# Substitutions in a minibinder against leucine-responsive regulatory protein

The target is leucine-responsive regulatory protein from the PVC group.

Target sequence: MDELLRLLQENALETPENLAQMLDTNEEDVRQRIADYEQRGIIRGYQAVIDEDRLDVDVVTAVIEVKITPQREHGFNEIAERISRFPEVQSLFLMSGAFDLLLFVTGRTLHEVALFVSDKLATIEGINSTATHFMLKTYKQNGVLMHSEDEYERLQVSP

Starting minibinder: SREERIRREQPEFVLEIVERTADRFASGDSGRKDGFTLTFDVVVEDEEQLERLLERIRRYLARAPRLRIHLHILLADGRRVEFRQ

Folding the sequences together gives this model.
């Protein structure tokens, strides 16, 4: 992987000046390479990794396993494309193993997640089963710890 | 906490999904003709709460023969039970 992409994965707010220093190049080269990656769609976007437990907000994330009826003409891509258009779906993956698709679905309440499952998933012909799990706590996301090393050590010692 | 709230609310969440899905299948509004299986994990306090939950689920499923349920149940005392219908 290009070192510029690796550095951006670690800190997307790193300045072109600092990136140029780290890569032994100039700021213009860094800016042009980032712009090229964006133009080519290699960089799809930028997001903050947020610990929602520290915010007093209503957010529930369900992790949903989906099994699809094995059919040759209407494969996983058609159903996945349809599911991907629902705004509740934050992530969608084609999986190897016992189930076919893995969804991360958000809502403000369990009721909103229930509506998604009953009204939007259960009505798709070709889906033969779903298994719904709730995410209770996030410890690490996208390589980012939700607690510092010192905070983590204190949590393990304190009940 | 979010964990405690979700654990407390899971049985009603299961019942809501099962009721709504069963109603759609029973009325023909499901938009589909094949079978469908719902699987959940749920925590219940004791066998009395478990039996009340299963009784309501069985009543919903009676109206929707194409709908199946698989529950992985954890009782507060640590026992694990599976229910399939």
């Amino acid at each position: 992987m290009d070192e510029l992409l690796r550095l951006l994965q670690e800190n997307a707010l790193e300045t072109p000046e600092n990136l140029a220093q780290m890569l032994d190049t100039n700021e213009e080269d860094v800016r042009q390479r980032i712009a090229d990656y964006e133009q080519r769609g290699i960089i799809r976007g930028y997001q903050a990794v947020i610990d929602e437990d520290r915010l007093d907000v209503d957010v529930v994330t369900a992790v949903i396993e989906v099994k699809i009826t094995p059919q040759r003409e209407h494969g996983f891509n058609e159903i996945a494309e349809r599911i991907s258009r629902f705004p509740e779906v934050q992530s969608l993956f084609l999986m190897s193993g016992a189930f076919d698709l893995l969804l991360f679905v958000t809502g403000r309440t369990l009721h909103e997640v229930a509506l998604f499952v009953s009204d939007k998933l259960a009505t798709i012909e070709g889906i033969n089963s779903t298994a719904t799990h709730f995410m209770l706590k996030t410890y690490k996301q996208n390589g980012v710890l939700m607690h510092s090393e010192d905070e983590y050590e204190r949590l393990q010692v304190s009940p | 906490s979010r964990e405690e709230r979700i654990r407390r609310e899971q049985p009603e969440f299961v019942l809501e999904i099962v009721e709504r899905t069963a109603d759609r299948f029973a009325s023909g509004d499901s938009g589909r003709k094949d079978g469908f299986t719902l699987t959940f994990d749920v925590v219940v306090e004791d066998e009395e709460q478990l039996e009340r939950l299963l009784e309501r689920i069985r009543r919903y499923l009676a109206r929707a023969p194409r709908l199946r349920i698989h529950l992985h149940i954890l009782l507060a005392d640590g026992r694990r039970v599976e229910f399939r219908q």

Every structure and binding outcome described here comes from computation, not from measurement.

## I17Q

In the binder's first helix, Ile17 rests against target Ala114 and Val117. Per the model, I17Q probably leaves recognition of the target intact, and the starting design remains the current lead.

Glutamine keeps both contacts and adds a hydrogen bond to the Ala114 backbone. That bond may offset the cost of placing a polar group on a nonpolar surface.

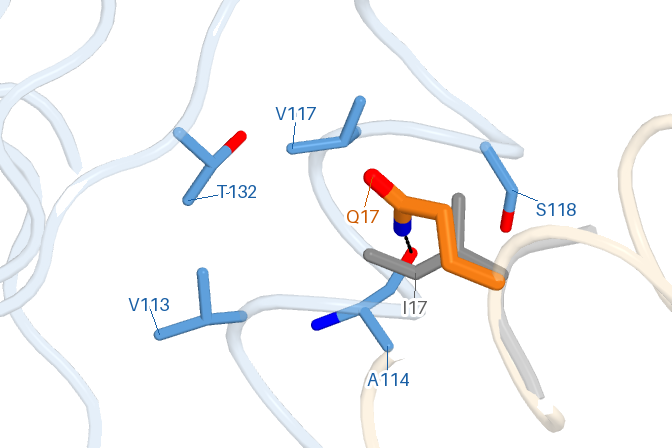
I17Q near target Ala114 and Val117, with the old side chain in gray, the new one in orange and target residues in blue. Each close-up shows one of several predicted models, with close polar atoms joined by dashes; the description keeps to bonds found in a majority of the models.

## F13L

One helical turn earlier, binder Phe13 spreads across target Leu110, Val113, Ala114, Thr132 and Phe134. Taken on its own, F13L appears roughly binding-neutral in the prediction and is not kept.

Leucine reaches only Leu110. Elsewhere, binder Arg5 pairs with target Asp58 and binder Gln10 meets target Phe134, which may compensate for the missing ring.

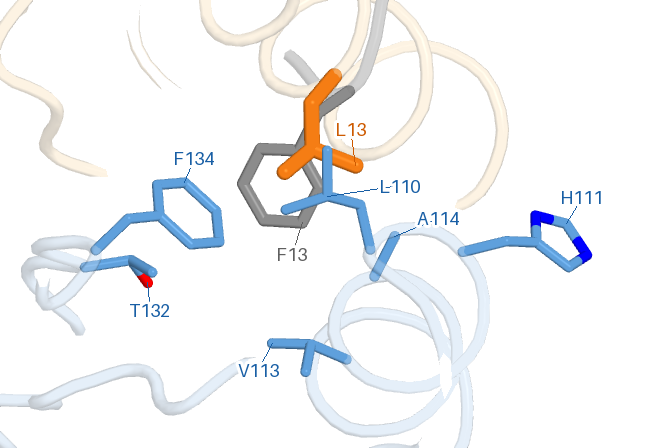
F13L with target Leu110, Val113, Ala114, Thr132 and Phe134.

## R2L

Near the start of the helix, binder Arg2 forms a salt bridge with target Asp53 and a hydrogen bond to the backbone of target Val59. The predicted binding call for R2L is a loss, so the current lead stands.

Leucine can make neither interaction and only grazes the nearby nonpolar residues. Binder Phe13 also loses part of its packing, suggesting that the polar anchor helps seat the helix.

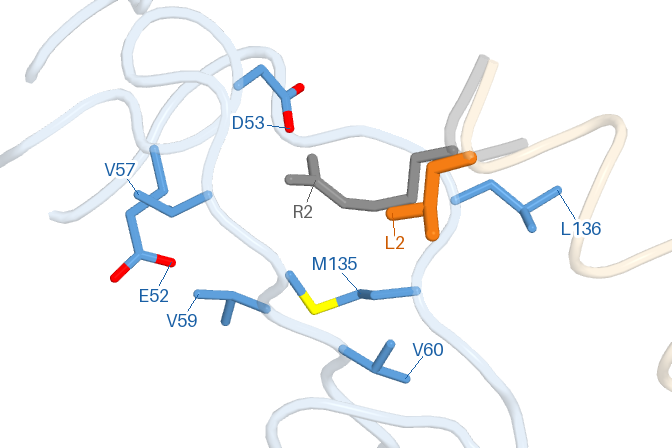
R2L with target Asp53, Val59 and their neighbors.

## S30I

Ser30 lies in a binder loop, in faint contact with target Thr123. If we introduce S30I, the model shows tighter binding, and this candidate becomes the current lead.

Isoleucine settles against target Ala122 and Thr123. Its larger, nonpolar side chain probably buries surface that serine leaves exposed.

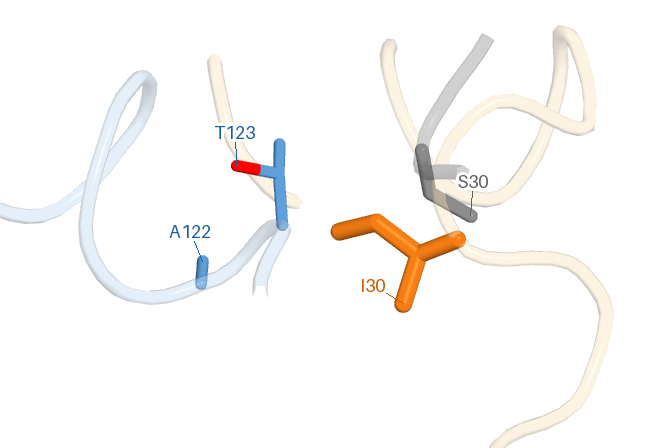
S30I beside target Ala122 and Thr123.

## F40I

In the current lead, Phe40 of the binder's first strand only brushes target Thr132. Per the model, F40I probably enhances recognition of the target, and it is carried forward alongside S30I.

Isoleucine makes equally little contact, although binder Ile6 now reaches target Leu110. The local contacts do not explain the gain. One possibility is that a β-branched side chain better suits the strand or the binder's own core.

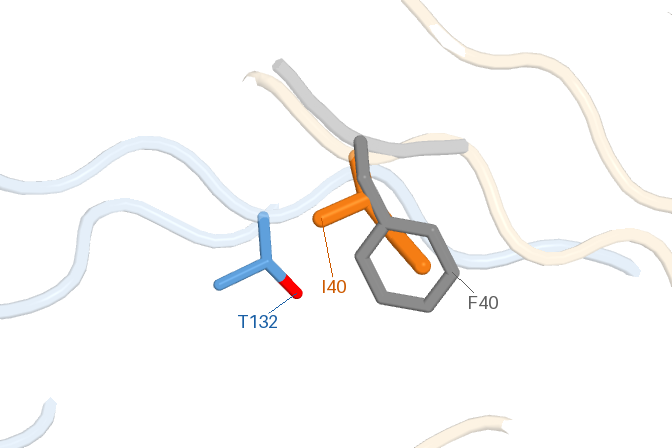
F40I beside target Thr132.

## Q10L+R20F

Both positions lie on the binder's first helix. Gln10 is at the fringe of target Leu110 and Phe134, while Arg20 leans on target Leu115, hydrogen-bonds to Ser118 and forms a salt bridge with Asp119. Taken as a pair, Q10L+R20F appears to favor binding in the model, and both substitutions enter the current lead.

Leu10 now packs against Leu110 and Phe134, and Phe20 covers target His111, Ala114 and Leu115. Binder Arg2 also gains a hydrogen bond to the target's Glu52 backbone. Broader nonpolar burial plausibly outweighs the lost polar bonds, but neither substitution can be credited alone.

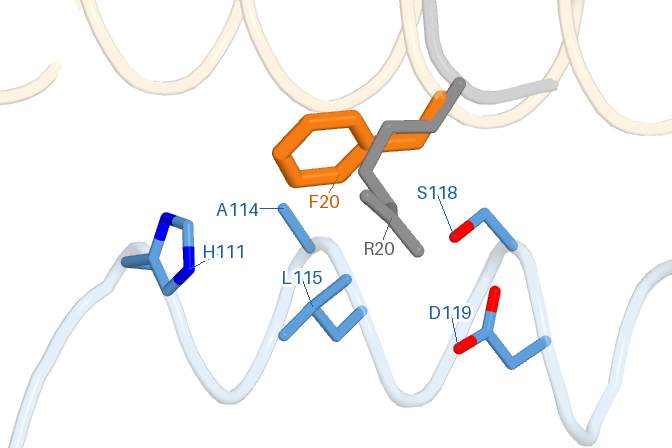
R20F with target His111, Ala114, Leu115, Ser118 and Asp119.

## R24A+D29R

Farther along the helix, binder Arg24 makes a salt bridge with target Asp119, and in the loop binder Asp29 skims target Thr123. The computed binding call for R24A+D29R is essentially no change, and the pair is set aside.

Ala24 gives up the salt bridge, and Arg29 stays as peripheral as the aspartate. The bridge may be worth little, as is common for exposed ion pairs, though the two effects could also cancel.

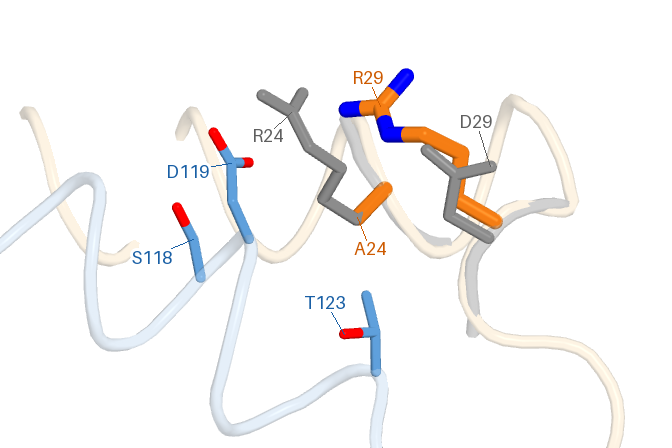
R24A+D29R near target Ser118, Asp119 and Thr123.

## E16D

Binder Glu16, in the helix, lies against target His111 and hydrogen-bonds to it. If we introduce E16D, predicted binding holds about steady, and the current lead is unchanged.

The shorter aspartate loses the packing but preserves the hydrogen bond. The extra reach of glutamate therefore seems to contribute little.

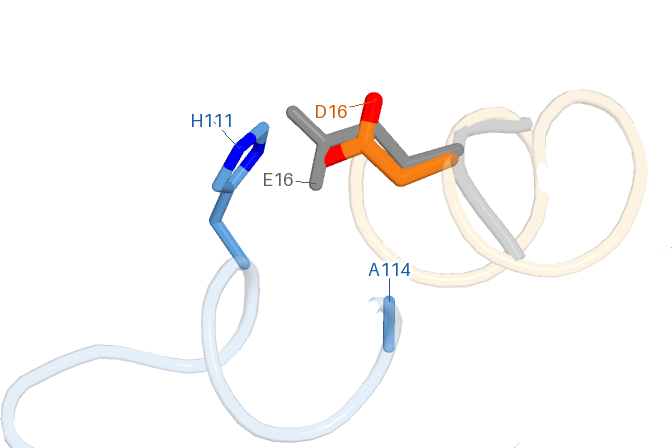
E16D near target His111 and Ala114.

## I30L+I40V

Binder Ile30 covers target Ala122 and Thr123 from the loop, while Ile40 in the strand scarcely meets target Thr132. Per the model, I30L+I40V probably leaves recognition intact, and both isoleucines stay.

Leu30 covers the same residues, and Val40 remains marginal to the interface. Both positions seem to accept a similar aliphatic side chain, at least in combination.

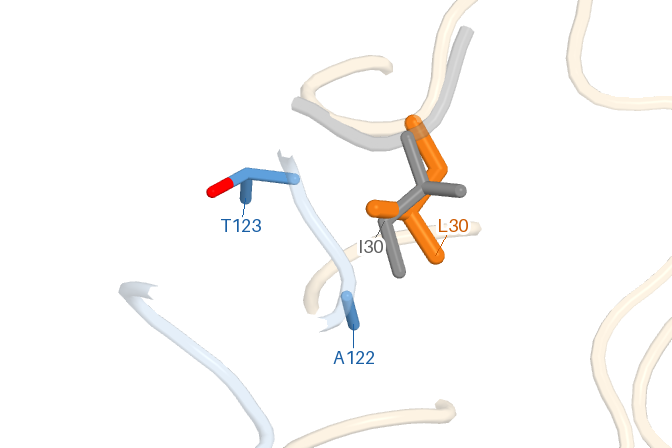
I30L beside target Ala122 and Thr123.

## I17W

In the current lead, binder Ile17 still sits against target Ala114 and Val117. Taken on its own, I17W appears to disfavor binding in the model and is dropped.

Tryptophan keeps those contacts, extends to target Thr132 and Phe134, and hydrogen-bonds to Ser118. However, binder Ile6 loses target Val60 and Phe134, and binder Arg2 loses its bond to Glu52. The bulky ring may shift the helix, so that local gains come at the expense of distant contacts.

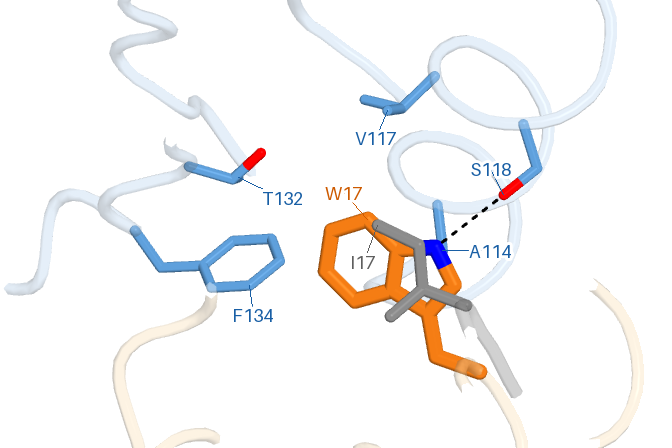
I17W with target Ala114, Val117, Ser118, Thr132 and Phe134.

## I17T

This candidate places a smaller β-branched residue where binder Ile17 meets target Ala114 and Val117. The predicted binding call for I17T is little or no change, so isoleucine remains.

Threonine holds on to Val117 alone. Together with the glutamine result, this suggests that the site accepts some polarity in an uncharged side chain of modest size.

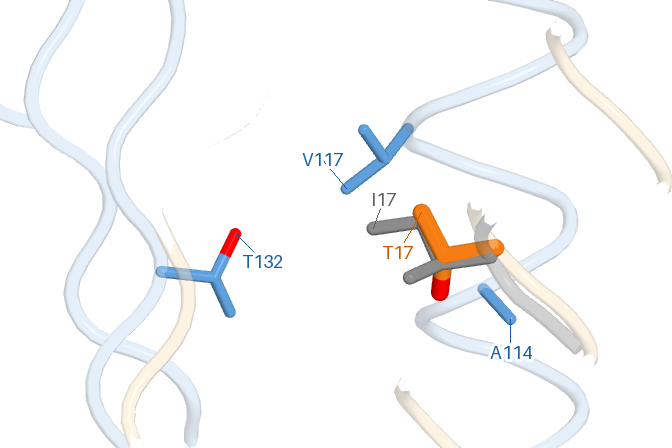
I17T near target Ala114, Val117 and Thr132.

## L10P

Binder Leu10 packs against target Leu110 and Phe134 from within the first helix. If we introduce L10P, the model shows much looser binding, and the current lead is retained.

Proline touches only Leu110. Binder Arg2 loses its hydrogen bonds to the target backbone, and binder Ile6 leaves target Val60. Proline has no amide hydrogen to donate and probably distorts the helix, displacing the residues that precede it.

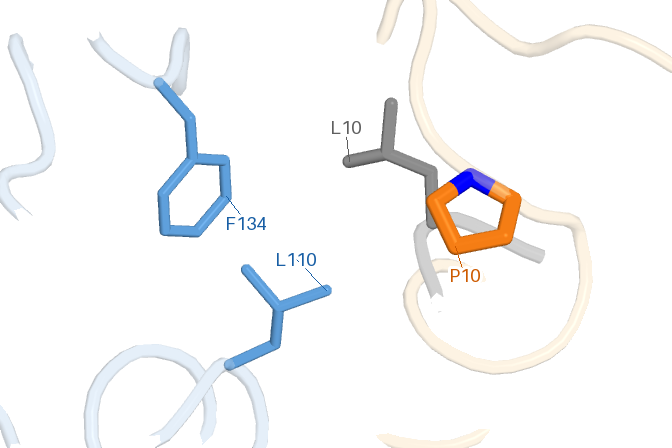
L10P beside target Leu110 and Phe134.

## L38P

Binder Leu38 only grazes target Val117 and Thr130, but its neighbors Thr37 and Thr39 pair with a target strand through backbone hydrogen bonds. Per the model, L38P probably impairs recognition of the target, and it is not adopted.

Pro38 retains a faint contact with Thr130, while binder Phe36 loses target Ser129. The likely cost lies in the backbone, since proline fits poorly within a paired strand.

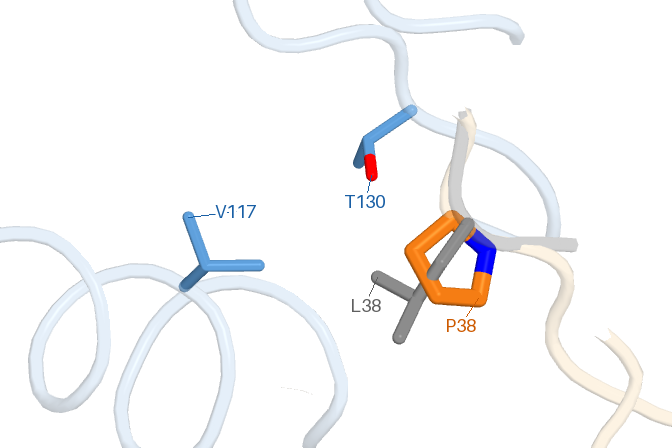
L38P near target Val117 and Thr130.

## I17R

Here arginine replaces binder Ile17 against target Ala114 and Val117. Taken on its own, I17R appears to strongly disfavor binding in the prediction, and the current lead stands.

The model cannot place this candidate reliably on the target, so no new contacts can be assigned. A long, charged side chain is probably hard to accommodate in a confined, largely nonpolar site that tolerates glutamine and threonine but disfavors tryptophan.

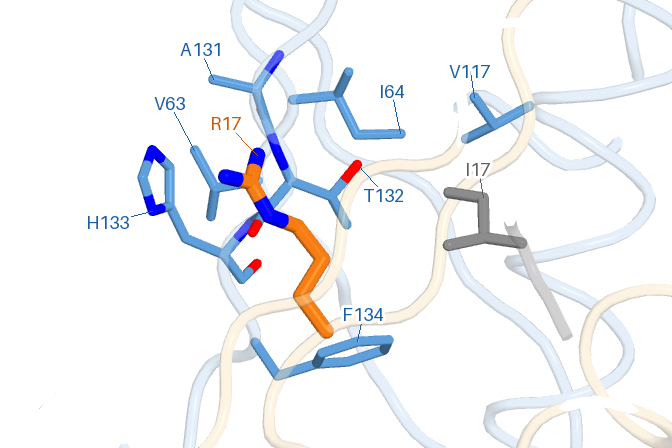
I17R laid onto the earlier design's pose, near target Val117, Thr132 and Phe134.

## R2K

Binder Arg2 now forms a salt bridge with target Asp53 and hydrogen bonds to the backbones of target Glu52 and Val59. The modelled binding call for R2K is no appreciable change, and arginine is kept.

Lysine preserves the salt bridge and the Val59 bond. The contrast with leucine suggests that a positively charged hydrogen-bond donor matters more than the exact shape of arginine.

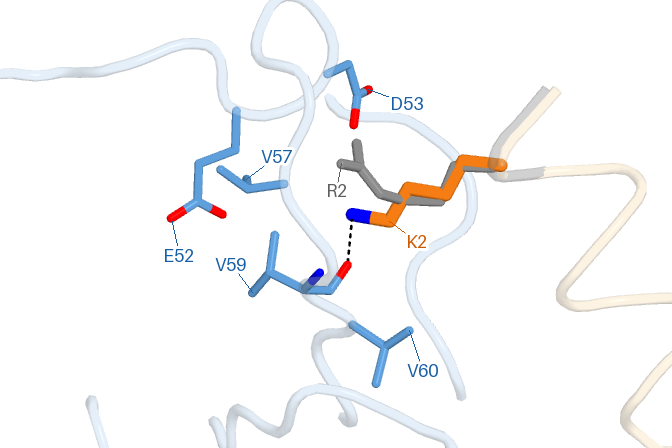
R2K with target Glu52, Asp53 and Val59.

## I6T

Binder Ile6, in the helix, nestles among target Val60, Leu110, Phe134 and Leu136. If we introduce I6T, expected binding stays about level, and the substitution is not carried forward.

Threonine loses only Val60. Its branched shape probably preserves enough of the original packing.

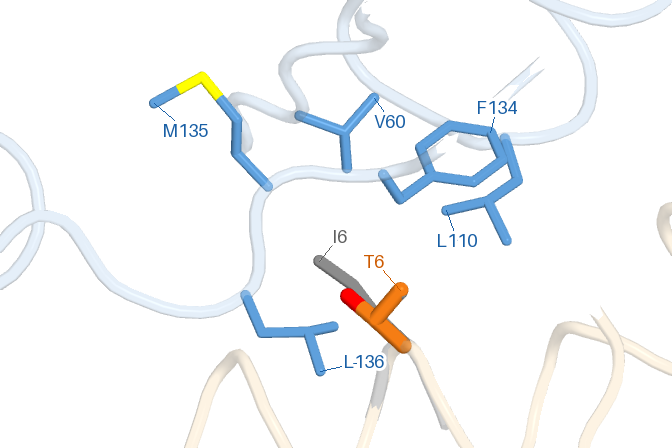
I6T among target Val60, Leu110, Phe134 and Leu136.

## The resulting design

The best design overall carries Q10L+R20F+S30I+F40I. It is predicted to bind far better than the starting minibinder, with a confidently modelled interface.

Final sequence: SREERIRRELPEFVLEIVEFTADRFASGDIGRKDGFTLTIDVVVEDEEQLERLLERIRRYLARAPRLRIHLHILLADGRRVEFRQ

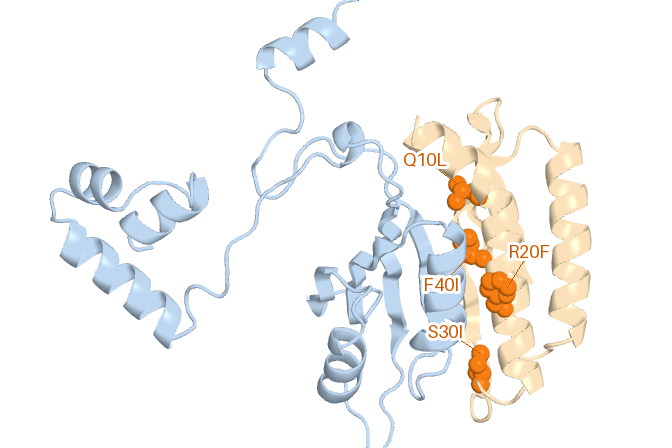
The final complex, with the target in pale blue, the binder in pale orange and side chains that differ from the start as orange spheres.

## What this target wants from a binder

The predictions favor a helix that presents nonpolar side chains at binder positions 6, 10, 13, 17 and 20 to the surface around target Leu110, Ala114, Val117 and Phe134. Leu10 and Phe20 are favored as a pair, while threonine at 6 or leucine at 13 is tolerated. Position 17 suits an uncharged residue of modest size. Position 2 favors arginine or lysine facing target Asp53, whereas position 16 accepts either acidic residue opposite target His111.

Beyond the helix, the predictions favor an aliphatic side chain at position 30 against target Ala122 and Thr123, and isoleucine over phenylalanine at 40. Binder Thr37 and Thr39 pair through their backbones with target Asn128, Thr130 and Thr132, flanked by the packing of binder Phe36 and a hydrogen bond from binder Asp41 to target His133, although none of these binder residues is varied here.

The modelled outcomes argue against leucine in place of the charge at position 2, tryptophan or arginine at 17, and proline at helix position 10 or strand position 38.